# Reshaping a nanobody against a Chryseobacterium protein

Our target, a T9SS type A sorting domain-containing protein from Chryseobacterium: MPPGEANQEKATFNVFPNPVAKGNTLYFNRAQGYELYDMSGKLTKKEKNALTIPTSELSSGIYVMKTTDGYTKRIIVK

Our starting nanobody, numbered sequentially: EVQLLESGGGLVQPGGSLRLSCAASGRTGIFDSMAWFRQAPGKERELVSEISIRAQIDYADSVKGRFTISRDNSKNTLYLQMNSLKPEDTAVYYCNALDIGRGGLLDYWGQGTLVTVSS

Co-folded model of the target and the binder:
Amino acid sequence: MPPGEANQEKATFNVFPNPVAKGNTLYFNRAQGYELYDMSGKLTKKEKNALTIPTSELSSGIYVMKTTDGYTKRIIVK
Amino acid sequence: EVQLLESGGGLVQPGGSLRLSCAASGRTGIFDSMAWFRQAPGKERELVSEISIRAQIDYADSVKGRFTISRDNSKNTLYLQMNSLKPEDTAVYYCNALDIGRGGLLDYWGQGTLVTVSS
């Protein structure tokens, strides 16, 4: 085990724009599977592998995204 | 049951500093994510900063370089160090915590702590 060696760093997960105006598209910095929850805890979108998320069907509010590789990020739809 | 209690708010002059704390009770494990939000009078609540279990930290552009989020897992406490405070930072600051599990999301909010920055 080579302590102190940086693990091969996974690219930091980014999604933009955040906040996003309703009706605009969110973009990932890399393709991801994800689950998107509203703040009542309801799953609102799920995709196995995507680069973008359309927001036209989402209500304004705070959402939480969890990616299949374990990242969590709050998404603000205005 | 999980409860979040913010503290550390107060009145401070521009350029001053405050440190906010959010103590979590009713849970022994680490949340998937914790965050600070703020809401100024007449404005929408906005995300200030978040820190995830994978240690990714994000800041709103308006606070980068001035605010520092951190947490002490041994005390289950989230912190926000606020430096170089401006009148625009005046708001009620809310702690938020998330658990993401099989079948859904659980979120928790504190009642908030008031920060007033005035000359």
């Amino acid at each position: 085990m080579p302590p102190g060696e940086a693990n091969q760093e996974k690219a930091t997960f980014n999604v933009f724009p955040n906040p996003v105006a309703k009706g605009n598209t969110l973009y990932f910095n890399r393709a991801q599977g994800y689950e998107l929850y509203d703040m009542s805890g309801k799953l609102t979108k799920k995709e196995k592998n995507a680069l973008t998320i359309p927001t036209s069907e989402l209500s304004s509010g705070i959402y939480v995204m969890k990616t299949t590789d374990g990242y969590t990020k709050r998404i603000i739809v205005k | 049951e999980v409860q979040l209690l913010e503290s550390g708010g107060g009145l401070v002059q521009p350029g001053g500093s405050l440190r906010l704390s959010c103590a979590a009770s009713g849970r022994t494990g680490i949340f998937d994510s914790m965050a600070w939000f703020r809401q100024a009078p007449g404005k929408e609540r906005e995300l200030v900063s978040e820190i995830s279990i994978r240690a990714q930290i994000d800041y709103a552009d308006s606070v980068k370089g001035r605010f520092t989020i951190s947490r002490d897992n041994s005390k289950n406490t989230l912190y926000l160090q606020m430096n170089s405070l401006k009148p625009e930072d005046t708001a009620v600051y809310y702690c938020n915590a998330l658990d993401i599990g099989r079948g859904g999301l659980l979120d928790y909010w504190g009642q908030g702590t008031l920060v007033t920055v005035s000359s």

The site is a set of target strands and neighboring loops. It offers positive charges at Lys66, Lys73 and Arg74, and hydrophobic surface at Tyr37, Met39, Ile62 and Val64. The nanobody meets it with all three CDR loops and some framework residues.

Every structure and binding effect here is a computed estimate, untested by experiment. Each trial mutates the best nanobody so far, which we call the template, and is compared with it.

## Glutamate 50 to aspartate, arginine 54 to isoleucine

We begin in CDR2. Glu50 forms salt bridges with target Lys73 and Arg74 and hydrogen-bonds to the Arg74 backbone, while Arg54 lies against target Gly70 and Tyr71.

What this pair does, basically, is reduce predicted binding, so the template stays. Asp50 keeps only the Arg74 salt bridge, and Ile54 only Tyr71. The shorter acid may lack reach, but we cannot separate the two effects.

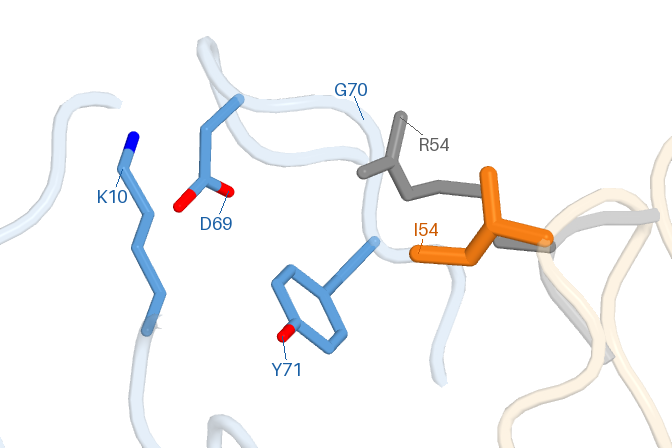
Arginine 54 to isoleucine near target Gly70 and Tyr71, with the old side chain gray, the new one orange and the target blue. Dashes in these pictures mark polar contacts in a single prediction; the text goes by what most predictions agree on, which may be fewer bonds.

## Aspartate 107 to valine

Asp107, in CDR3, rests against target Met39.

So here's the deal with this variant: it is predicted to bind better, and becomes the template. Val107 keeps that contact, although the binder's Leu105 loses its own with Met39. A hydrophobic side chain probably suits methionine better than a charge does.

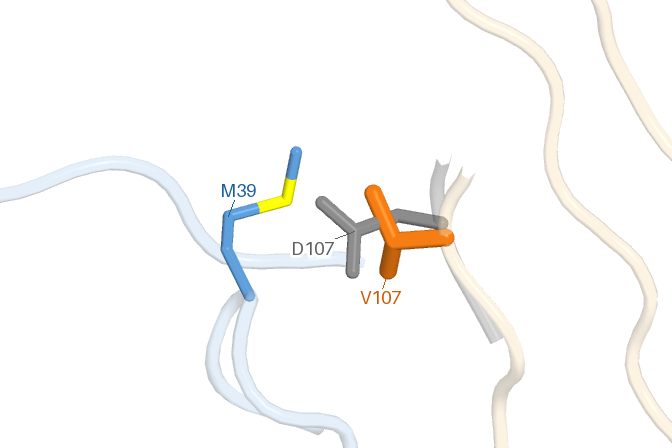
Aspartate 107 to valine beside target Met39.

## Glycine 104 to alanine

Nearby in CDR3, Gly104 just grazes target Tyr37.

The variant behaves in the model as a binder equivalent to the template, which we keep. Ala104 brushes target Tyr37 and Gly41, apparently too lightly to matter.

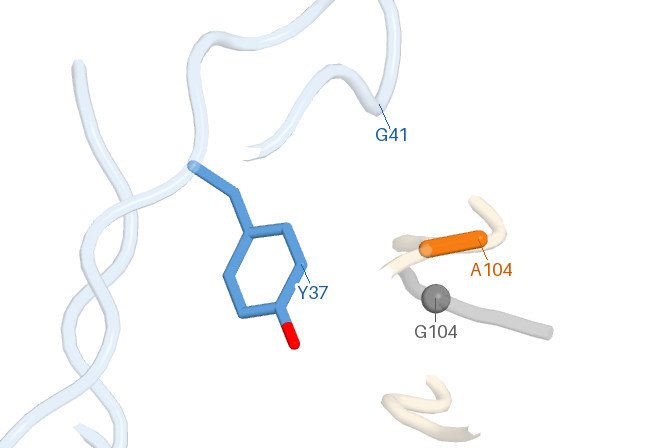
Glycine 104 to alanine near target Tyr37 and Gly41.

## Serine 33 to glutamine, leucine 105 to tyrosine

Ser33, in CDR1, touches target Thr72 and hydrogen-bonds to Arg74. Leu105, in CDR3, nestles against target Tyr37, Gly41 and Val64.

Computed for this pair: much weaker binding, so we drop it. No reliable bound arrangement emerges. Both side chains grow, and either could be crowding the interface.

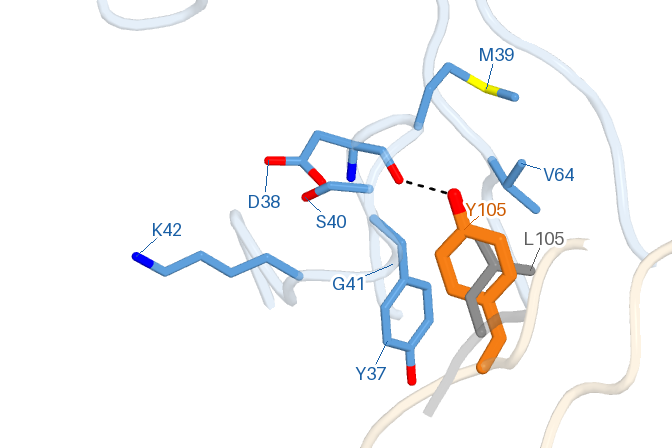
Leucine 105 to tyrosine among target Tyr37, Met39, Gly41 and Val64.

## Leucine 105 to aspartate

Now Leu105 changes alone, at the same patch of target Tyr37, Gly41 and Val64.

The variant's predicted binding underperforms the template, and we move on without it. Asp105 makes no lasting contact, and the binder's Leu106 takes over Tyr37 and Gly41. That suggests the patch prefers a hydrophobic partner.

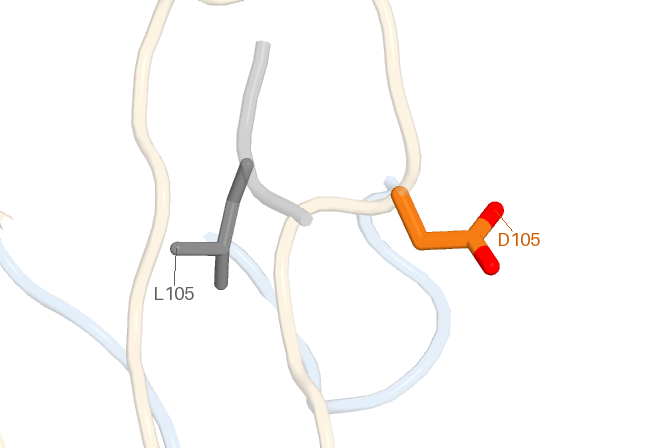
Leucine 105 to aspartate, with the old binder laid onto the new pose and no target residue near enough to draw.

## Leucine 98 to proline

Leu98, in CDR3, sits against target Val64 and Arg74.

With proline, the binder likely ranks below the template, so leucine stays. Pro98 touches the same residues, leaving the loss unexplained by contacts. Perhaps proline distorts the backbone at the loop's base.

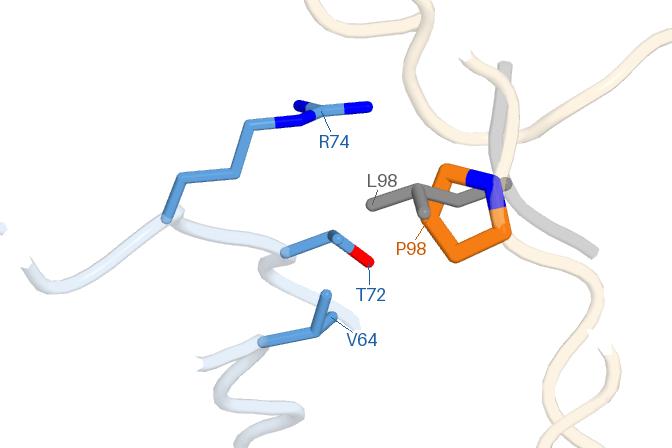
Leucine 98 to proline beside target Val64 and Arg74.

## Asparagine 96 to arginine

Asn96, at the start of CDR3, hydrogen-bonds to target Arg74.

This mutation sharply reduces predicted binding and is discarded. The model cannot place the binder with confidence, plausibly because a long, positive side chain crowds and repels Arg74.

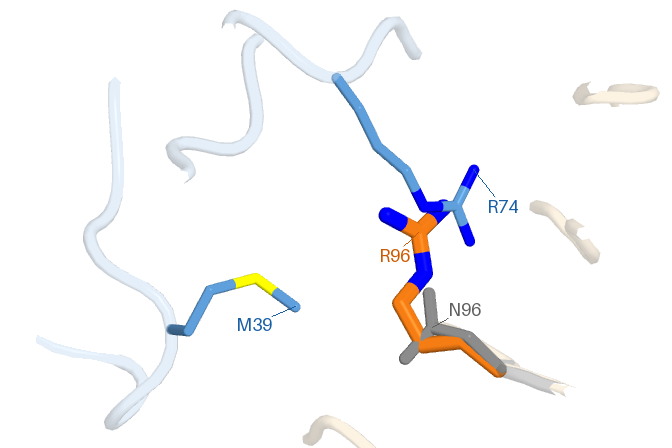
Asparagine 96 to arginine, laid onto the earlier pose, near target Met39 and Arg74.

## Arginine 54 to proline

Back in CDR2, the template's Arg54 touches target Gly70 and Tyr71 and hydrogen-bonds to the Asp69 backbone.

Here's the deal: the variant is expected to bind better, and is our new template. Pro54 keeps only Tyr71, but the binder's Ser52 now touches target Thr72, and its Ile53 forms a backbone-to-backbone hydrogen bond there. Proline may favor a loop shape that fits this strand, outweighing the lost contacts of Ser33 with target Thr72 and Glu50 with target Lys73.

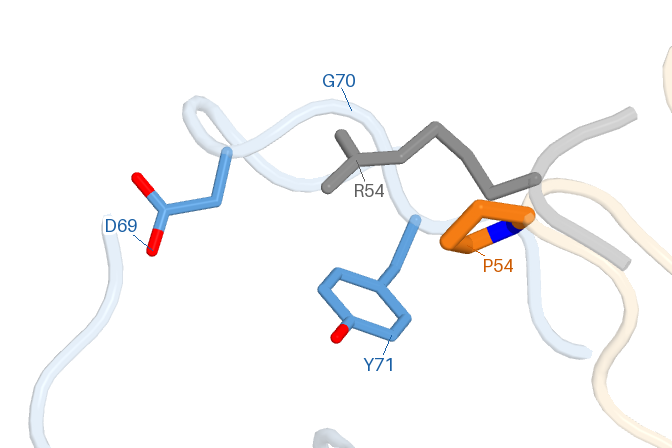
Arginine 54 to proline beside target Asp69, Gly70 and Tyr71.

## Alanine 35 to methionine

Ala35, at the end of CDR1, lies against target Arg74.

The variant behaves as a severely compromised binder in the model, so alanine stays. There is no trustworthy pose to inspect, but methionine may take up room that Arg74 needs.

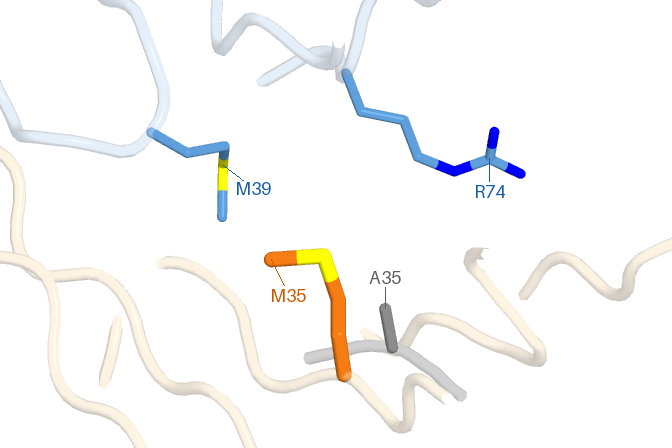
Alanine 35 to methionine near target Met39 and Arg74.

## Isoleucine 100 to serine

Ile100, in CDR3, leans on target Tyr37 and Lys66.

Computed for serine: weaker binding, and the template holds. Ser100 hydrogen-bonds to Lys66, and the binder's Glu50 regains its salt bridge with target Lys73. Those polar gains apparently cannot replace hydrophobic contact with the tyrosine ring and the lysine's carbon chain.

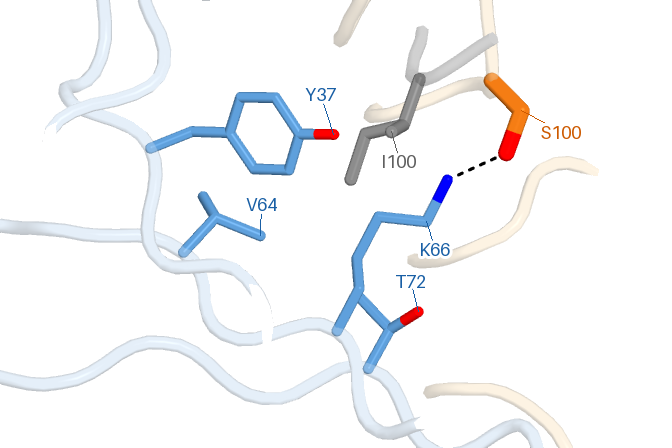
Isoleucine 100 to serine near target Tyr37 and Lys66.

## Alanine 35 to leucine

We return to Ala35 and its contact with target Arg74.

This variant's predicted binding falls far short of the template's, and we leave it behind. Again the model finds no convincing complex. Leucine and methionine together suggest there is little room here.

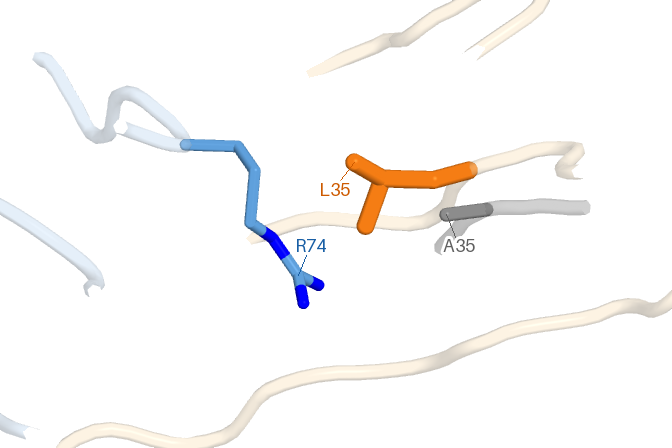
Alanine 35 to leucine beside target Arg74.

## Leucine 98 to phenylalanine

Leu98 still touches target Val64 and Arg74.

With phenylalanine, the binder likely ranks far below the template, which stays. Phe98 keeps both partners and adds target Thr72, while the binder's Ser52 loses Thr72 and its Trp109 gains target Ile62. The ring may be wedging the interface into a poorer fit.

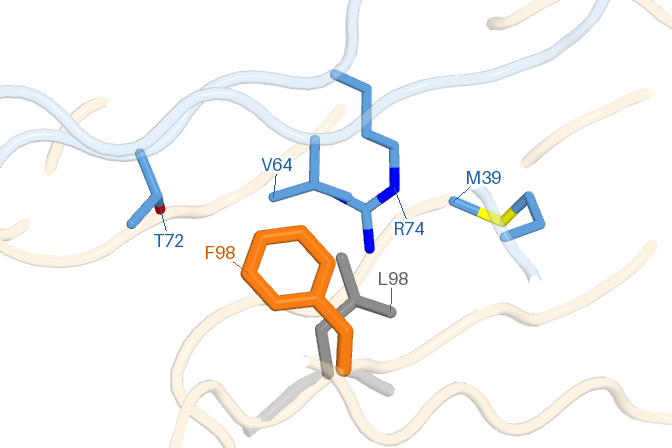
Leucine 98 to phenylalanine among target Val64, Thr72 and Arg74.

## Asparagine 96 to lysine, leucine 98 to threonine

Both CDR3 residues meet target Arg74: Asn96 through a hydrogen bond, and Leu98 by resting against it and Val64.

What the pair does is cut predicted binding drastically, so neither is kept. The pose becomes uncertain. Lysine may repel Arg74, as we suspected for arginine, but threonine's share is unknown.

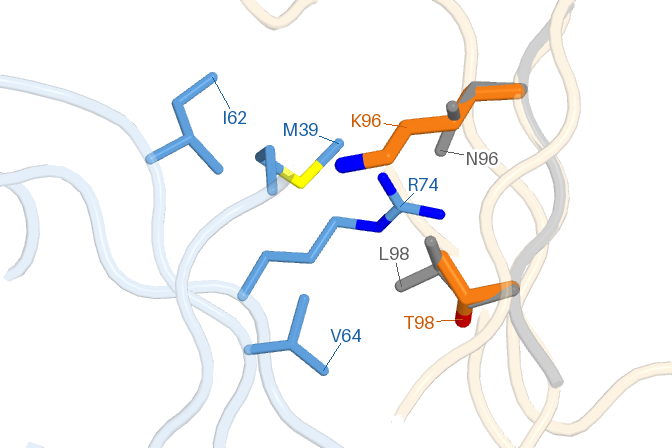
Asparagine 96 to lysine and leucine 98 to threonine, laid onto the earlier pose, near target Val64 and Arg74.

## Asparagine 96 to aspartate

Again we start from Asn96 and its hydrogen bond to target Arg74.

So here's the story: predicted binding is about the same, and we keep asparagine. Asp96 forms a salt bridge with Arg74, but the cost of stripping water from the charge may cancel the benefit.

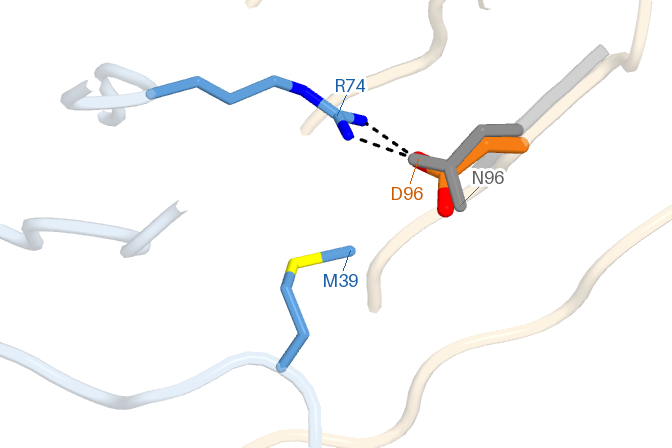
Asparagine 96 to aspartate near target Met39 and Arg74.

## Serine 52 to aspartate, leucine 98 to valine

Ser52, in CDR2, touches target Thr72, and Leu98 lies against target Val64 and Arg74.

The variant behaves in the model as a greatly improved binder, and becomes the template. Asp52 adds a hydrogen bond to the Thr72 backbone, while Val98 keeps only Val64. The binder's Ile53 loses its backbone bond, but Ser33 regains Thr72 and bonds through its backbone to Arg74, and Glu50 touches target Lys73 again. The new bonds, extra room around Arg74, or both could be responsible; neither mutation is tried alone.

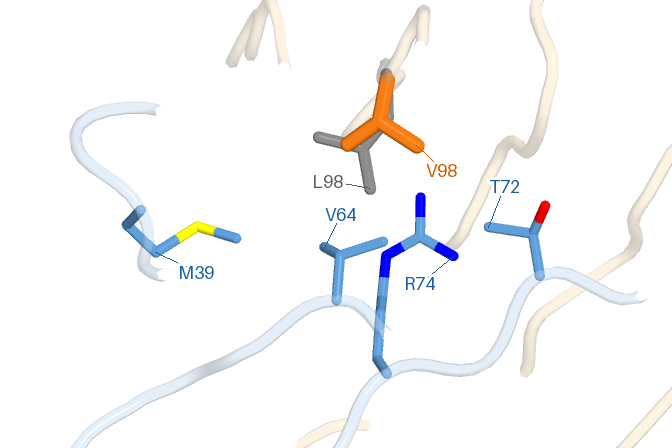
Leucine 98 to valine near target Val64, Thr72 and Arg74.

## Aspartate 32 to asparagine

In this template, Asp32 of CDR1 forms a salt bridge with target Lys66.

Computed for asparagine: weaker binding, so aspartate stays. Asn32 only skims target Thr72, and the binder's Asp52 and Pro54 slip away from target Thr72 and Gly70, respectively. Since the side chain's size hardly changes, charge probably matters here.

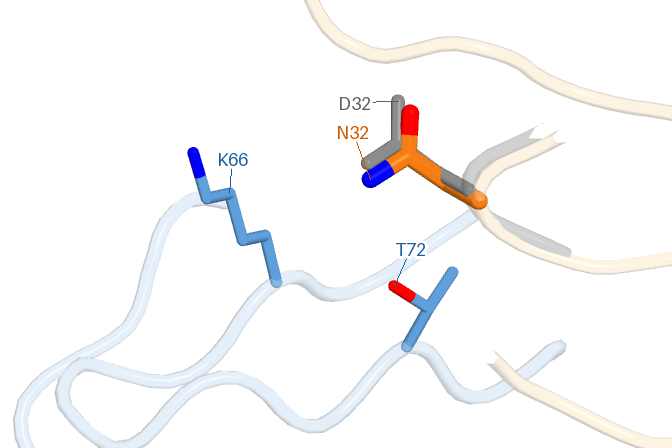
Aspartate 32 to asparagine near target Lys66 and Thr72.

## Threonine 28 to valine

Thr28, in CDR1, has no persistent contact with the target.

The variant's predicted binding parallels that of the template, which we retain. Val28 also stays clear of the target, which likely explains the indifference.

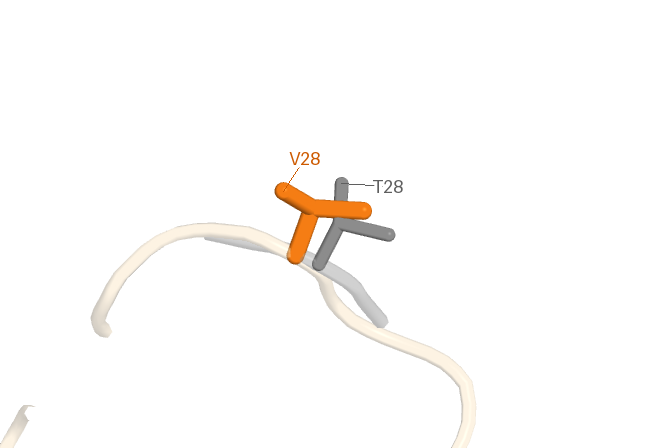
Threonine 28 to valine, with no target residue near enough to draw.

## Leucine 106 to tyrosine

Leu106, in CDR3, has no regular partner on the target.

With tyrosine, the binder likely ranks alongside the template, so leucine remains. Tyr106 finds no partner either, so its extra surface seems to go unused.

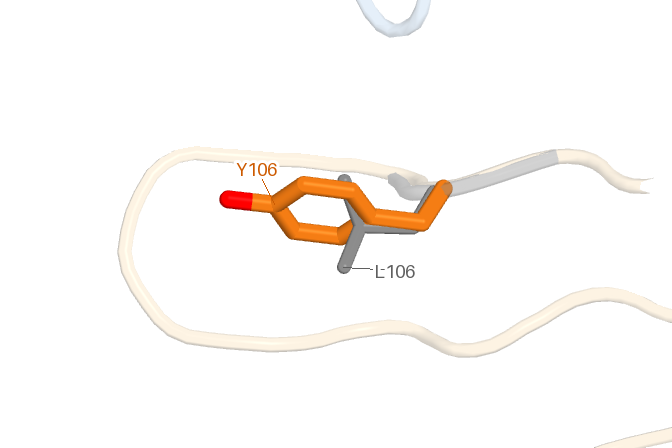
Leucine 106 to tyrosine, with no target residue within drawing range.

## What this target wants

Our best design carries serine 52 to aspartate, arginine 54 to proline, leucine 98 to valine and aspartate 107 to valine. It is predicted to bind far better than the start, with a confidently modelled interface.

Its sequence: EVQLLESGGGLVQPGGSLRLSCAASGRTGIFDSMAWFRQAPGKERELVSEIDIPAQIDYADSVKGRFTISRDNSKNTLYLQMNSLKPEDTAVYYCNAVDIGRGGLLVYWGQGTLVTVSS

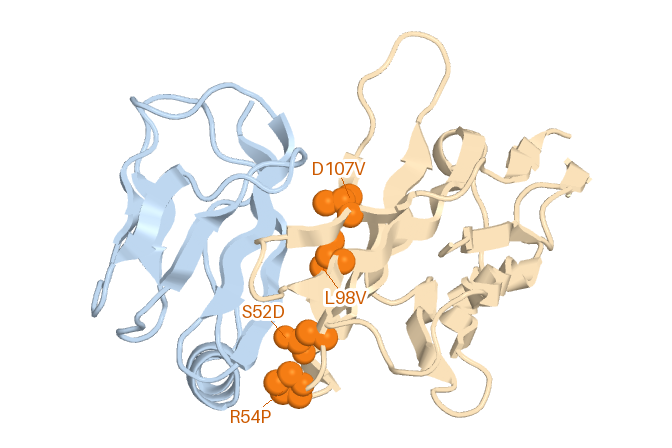
The final complex, target pale blue and binder pale orange, with side chains that differ from the start as orange spheres.

The predictions favor a close, uncrowded fit around target Arg74. The binder supplies small Ser33 and Ala35, long, acidic Glu50, framework Phe37 and Leu47, and asparagine or aspartate at 96.

Around that center, they favor acids facing the target's lysines: Asp32 at Lys66, and the unvaried Asp58 at Lys73. In CDR2, they favor Pro54 against target Tyr71, and Asp52 at target Thr72, the latter tried only together with Val98.

In CDR3, they favor aliphatic side chains. Val98, Ile100, Leu105 and Val107 cover the target's Tyr37, Met39 and Val64, with framework Trp109 on target Ile62.

The models argue against bulk at binder position 35, long positive side chains at 96, proline or phenylalanine at 98, small polar or charged replacements at 100 and 105, and losing the charge at 32. The mutations tried at 28, 104 and 106 make little predicted difference.